Target, enamine deaminase RidA from bacteria: MSKNITRMNPATLPNAEELGYSQISIVEPGRMAYVSGQVARRPDSSAIPESLEEQTKIAAGNALAALDALGATPDDIAIMRIFMTDLNDAAMAEAFPVILDMLAGTKPSITGVGVAALAEPDLKIEIELTVRLPD

Starting nanobody, numbered sequentially along the chain: QVQLQESGGGLVQAGGSLRLSCAASGSTLKFPVMGWYRQAPGKQRELVAAIRINGFAKYANSVKGRFTISRDNAANTVYLQMNSLKPEDTAVYYCNVIILKASLTGDKYWGQGTQVTVSS

Predicted complex (target, then binder):
């Protein structure tokens, strides 16, 4: 657990903790990193997989690579934003377990949003991180 | 329509063991959370254990070290291994599953319950 971020789930909001995220993240002063949205593209120009599950694995893997470059871990994520081109119950149920695996038990704040398109027509998901760097 | 079928309850002597099973059917959606609650006569229903699809488990303090929750994601089945049973574990045990909505909220579904009775 990060010493610099406090997770809060007030009873007056829906229970996010049981689903693996937090309604509120309180961040202590310090350096912040803003990670560009990660999609299902690898440095080696591999094709974009067709399935949402595989795209989510790649995007989450890229987000972890960004955390590694920062000397950070998932505990240091203040908020994660998830953008999907076809957001529905089935799509979220397919993608979210992969995201929980990436988070390794940490419970950042999370926003999920449906969008009309991402930067390439075959992209189904994009993951953006706001990170509080370790001291 | 989600349907939950609990099994494995019964009568057992103190110190004994039982294994509860709950199979979920009627949905093609994955269940991010499955779990067990219990309700003793005259008391409110309380969480016993919950397990997320990635295997992260949470237990009530009163059962830690004695009960183990597990799940088979391919079979949509959750298990509760109950060891070192005590008379205070006597209750109706209810299976619970959550379906994740696109809004990142959960719809909860409940089984009909299975009786566990621990005799002294």
């Amino acid at each position: 657990m990060s010493k610099n971020i406090t997770r809060m789930n007030p009873a007056t909001l829906p229970n996010a903790e049981e689903l693996g995220y937090s309604q509120i993240s309180i961040v202590e002063p310090g350096r912040m990193a803003y990670v560009s949205g990660q999609v299902a593209r690898r440095p080696d120009s591999s094709a974009i997989p067709e399935s949402l599950e595989e795209q989510t694995k790649i995007a989450a893997g890229n987000a972890l690579a960004a955390l590694d470059a920062l000397g950070a871990t998932p505990d240091d994520i203040a908020i994660m934003r998830i953008f999907m081109t076809d957001l529905n119950d089935a799509a979220m149920a397919e993608a979210f377990p992969v995201i929980l695996d990436m988070l390794a038990g940490t419970k950042p704040s999370i926003t999920g949003v449906g969008v009309a398109a991402l930067a390439e027509p075959d992209l189904k998901i994009e993951i953006e991180l706001t990170v509080r760097l370790p001291d | 329509q989600v349907q939950l079928q609990e099994s494995g309850g019964g009568l057992v002597q103190a110190g004994g063991s039982l294994r509860l099973s709950c199979a979920a059917s009627g949905s093609t959606l994955k269940f991010p959370v499955m779990g067990w609650y219990r309700q003793a006569p005259g008391k409110q229903r309380e969480l016993v254990a919950a397990i997320r699809i990635n295997g992260f488990a949470k237990y009530a303090n009163s059962v830690k070290g004695r009960f183990t929750i597990s799940r088979d994601n391919a079979a949509n089945t959750v298990y509760l291994q109950m060891n070192s049973l005590k008379p205070e574990d006597t209750a109706v045990y209810y299976c619970n599953v959550i379906i994740l909505k696109a809004s990142l909220t959960g719809d909860k579904y409940w089984g009909q319950g299975t009786q566990v009775t621990v005799s002294s």

All structures and binding outcomes here come from computation, not experiment.

## Variant 1: L100Y+A102L

Introducing L100Y+A102L is predicted to lower binding sharply from that of the starting design, the current lead. Binder L100 in CDR3 lies against target M92 and F96, while A102 meets target L87 and N88 and hydrogen-bonds to D89 through backbone. The variant has no reliable pose. Either larger side chain may crowd this patch.

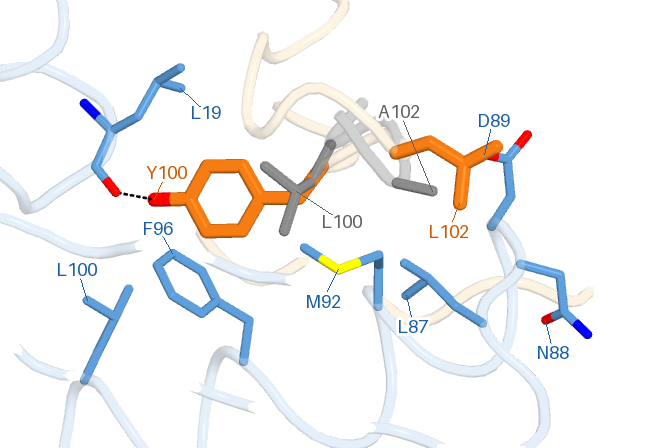
L100Y+A102L near target L87, D89, M92 and F96, with old side chains gray, new ones orange and target residues blue. Each close-up shows one of several predicted models, with close polar atoms joined by dashes; a bond that most other predictions lack is treated as absent in the text.

## Variant 2: V33S+T105A

With V33S+T105A, we see looser predicted binding. Binder position 33 in CDR1 loses a faint contact with target L19, and position 105 in CDR3 loses one with target P14. These marginal changes do not clearly explain the decline.

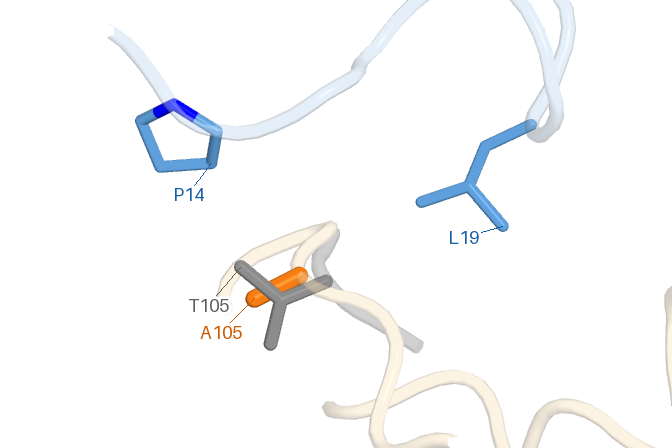
T105A beside target P14 and L19.

## Variant 3: R52K+T105D

With R52K+T105D, modelled binding comes out far weaker than for the current lead. Binder R52 in CDR2 skims target E17 through G20, among other residues, and T105 grazes target P14 and L19. The variant cannot be placed with confidence. A new carboxylate near nonpolar residues may be costly, but the replacements are not separated.

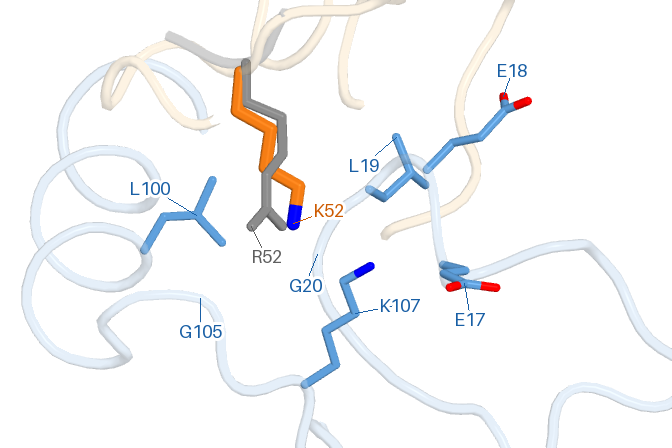
R52K near target E17, E18, L19 and G20.

## Variant 4: I98Y

I98Y pushes predicted binding downward. Binder I98 in CDR3 rests on the target's helical E18 and L19. Tyrosine keeps both contacts and adds a hydrogen bond to E18, so the contacts alone do not explain the loss. The ring may fit less comfortably than isoleucine.

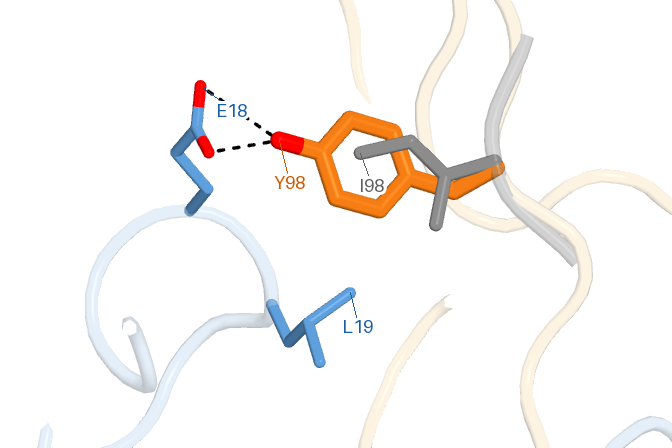
I98Y against target E18 and L19.

## Variant 5: P32E+L104P

P32E+L104P is expected to make the nanobody a much looser binder. Binder P32 in CDR1 has no persistent target contact, whereas L104 in CDR3 nestles among target Y21, M92, F96 and I110, with a backbone hydrogen bond to Y21. No dependable pose emerges. Proline removes leucine's reach and backbone NH, although the charge added at 32 may also contribute.

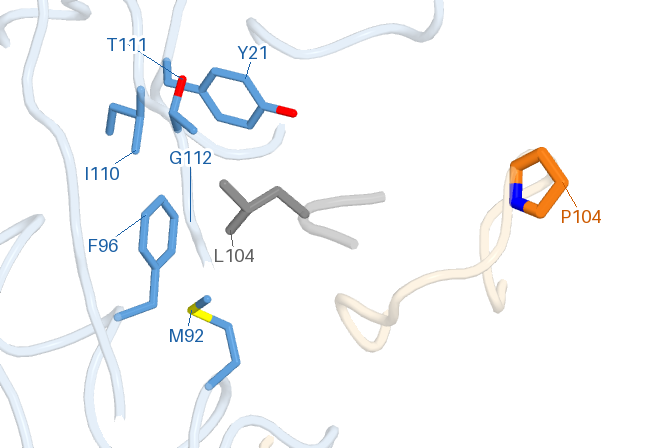
L104P, overlaid on the earlier design's pose, near target Y21, M92, F96 and I110.

## Variant 6: L100R

On this prediction, L100R would make binding far weaker. Binder L100 covers target M92 and F96, and with arginine the binding arrangement becomes uncertain. This single replacement suggests that the greasy patch tolerates a long, charged side chain poorly.

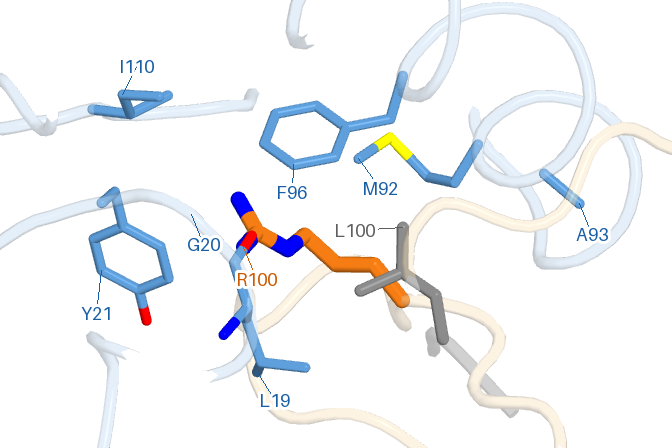
L100R near target M92, F96 and I110.

## Variant 7: R52L+K101R

Introducing R52L+K101R is predicted to raise binding, and the variant becomes the current lead. Binder L52 only brushes target E18 and G20, while R101 in CDR3 preserves lysine's packing and salt bridge with target D89. Elsewhere, binder V33 now rests on target L19, and binder N54 meets target L100 and hydrogen-bonds to its backbone. The interface may settle more closely, but neither replacement can be credited alone.

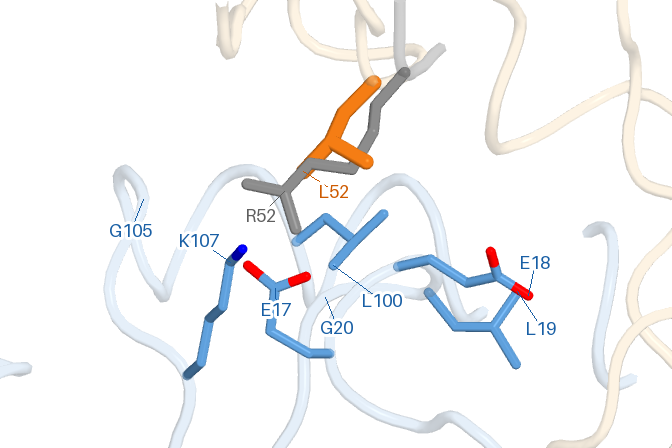
R52L near target E17, E18, L19 and G20.

## Variant 8: I53L+G106L

If we introduce I53L+G106L, we see much looser predicted binding. Binder I53 in CDR2 sits on target P97, and G106 in CDR3 grazes target L19. The variant yields no trustworthy pose. Altered branching at 53 could spoil the fit, or losing glycine could strain CDR3.

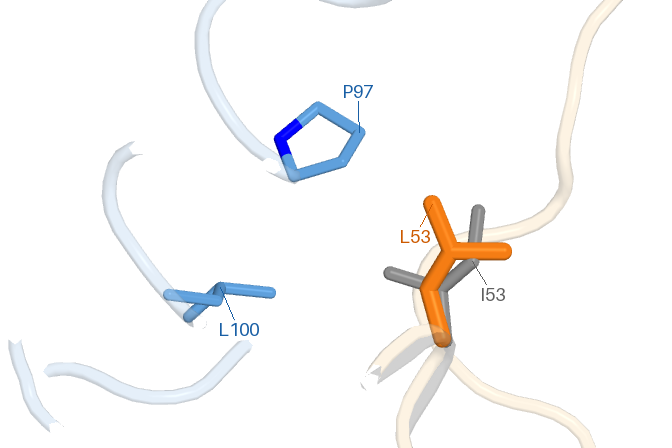
I53L, overlaid on the earlier design's pose, beside target P97 and L100.

## Variant 9: F56I+L104V

With F56I+L104V, computed binding comes out far weaker than for the current lead. Binder F56 in CDR2 covers the target's loop residues A104 and G105, and binder L104 occupies the site formed by target Y21, M92, F96 and I110. The variant's placement is unresolved. Valine may be too short for that site, though F56I could share responsibility.

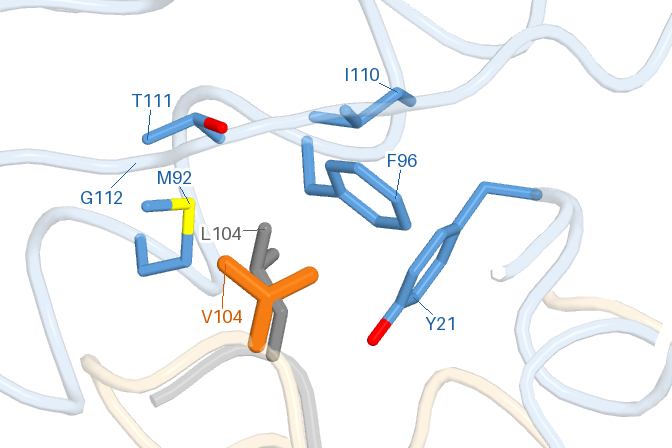
L104V among target Y21, M92, F96 and I110.

## Variant 10: L100Y

L100Y alone pushes predicted binding downward. In the current lead, binder L100 touches target L19, M92 and F96. Tyrosine gains a hydrogen bond to the L19 backbone but gives up M92. Packing also lapses between binder V33 and target L19, and between binder N54 and target L100. The polar gain apparently does not repay the lost nonpolar fit.

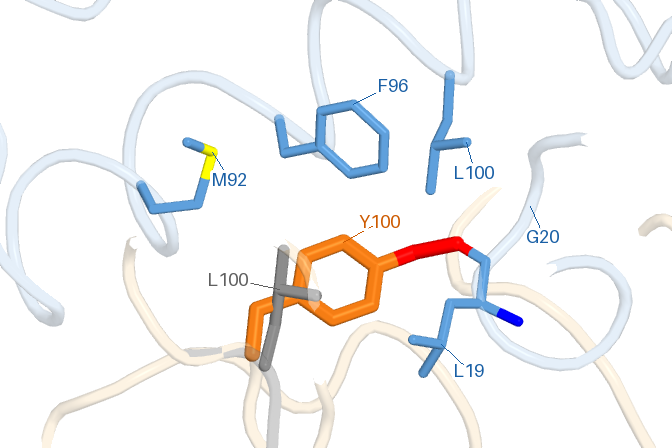
L100Y near target L19, M92 and F96.

## Variant 11: N54D+A102S

N54D+A102S is expected to make the nanobody a looser binder. Binder S102 keeps alanine's contacts and adds a hydrogen bond to target D89. In CDR2, binder D54 loses asparagine's contacts with target L100 and lies against target D101, while binder F56 leaves target A104. Repulsion between the aspartates is a plausible cause, although it is not isolated.

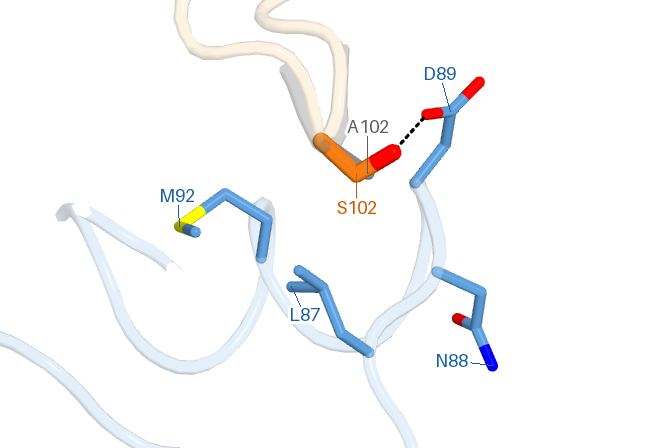
A102S beside target L87, N88 and D89.

## Variant 12: V33A+G106Y

On this prediction, V33A+G106Y would make binding far weaker. Target L19 lies against binder V33 and just within reach of binder G106. The variant has no well-defined pose. Alanine may leave a gap, tyrosine may crowd the site, or both.

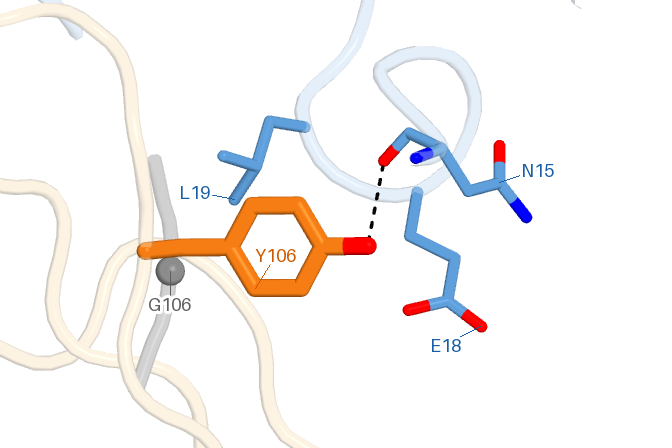
G106Y near target N15, E18 and L19.

## Variant 13: F56D

Introducing F56D is predicted to leave binding about the same, and it is not carried forward. Binder F56 covers target A104 and G105, whereas aspartate only skims G105. The aromatic contact therefore seems dispensable, which points toward L104V as the likelier problem in variant 9.

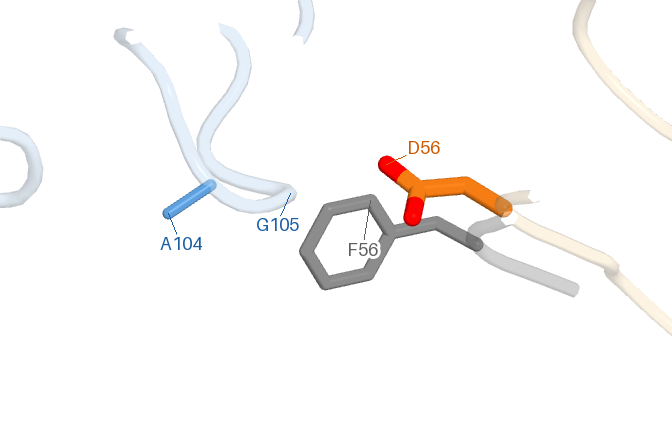
F56D beside target A104 and G105.

## Variant 14: P32L

If we introduce P32L, we see much tighter predicted binding, and this becomes the current lead. Where binder P32 makes no lasting contact, leucine reaches target L19 and F96, probably filling unused hydrophobic space. Binder L100 relinquishes target L19, and binder N54 shifts its hydrogen bond from the backbone of target L100 to target D101.

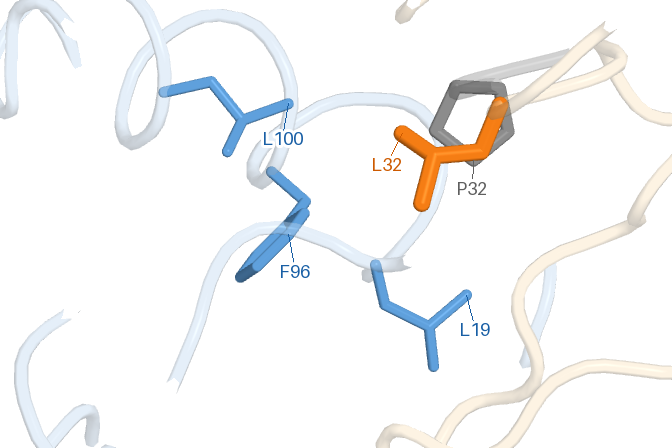
P32L near target L19, F96 and L100.

## Variant 15: I98G+T105S

With I98G+T105S, modelled binding comes out far weaker than for the current lead. Glycine at binder position 98 loses isoleucine's packing against target E18 and L19, while binder S105 grazes L19 much as threonine does. The missing isoleucine is the likelier cause, though the replacements are only tested together.

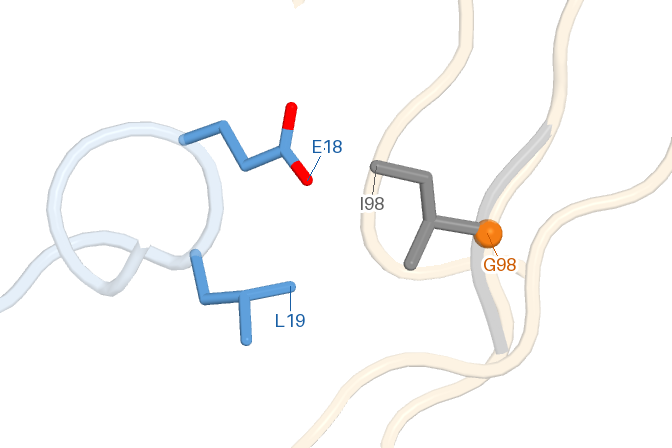
I98G beside target E18 and L19.

## What the predictions favor

The best design is variant 14, which carries P32L+R52L+K101R and has a confidently modelled interface and far stronger predicted binding than the start.

Final sequence: QVQLQESGGGLVQAGGSLRLSCAASGSTLKFLVMGWYRQAPGKQRELVAAILINGFAKYANSVKGRFTISRDNAANTVYLQMNSLKPEDTAVYYCNVIILRASLTGDKYWGQGTQVTVSS

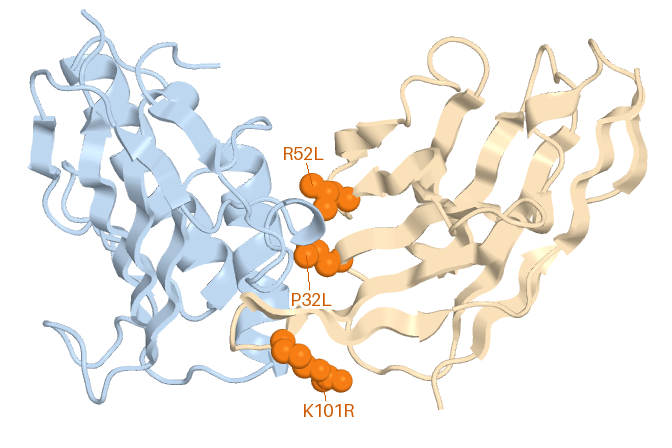
The final complex, with the target pale blue, the binder pale orange and side chains that differ from the start as orange spheres.

The predictions favor aliphatic side chains over the target's hydrophobic surface of L19, Y21, M92, F96 and I110. Leucine suits binder positions 32, 100 and 104, and isoleucine suits 98, with L32 giving the clearest gain from a single replacement. Binder L29, I53 and A102 extend the packing toward target A90, P97 and L87, respectively, while F56 appears optional.

Around this core, the favored design pairs binder K58, R101 and K108 with target E17, D89 and E18, respectively. It also keeps a neutral hydrogen-bonding N54 beside target D101, and backbone hydrogen bonds from binder 102 and 104 to target D89 and Y21.

The predictions disfavor arginine at binder 100 and tyrosine at 98 or 100, even when it adds a hydrogen bond. Less certainly, because the evidence comes from paired replacements, they discourage shrinking 33, 98 or 104, enlarging 106, and placing an acid at 54.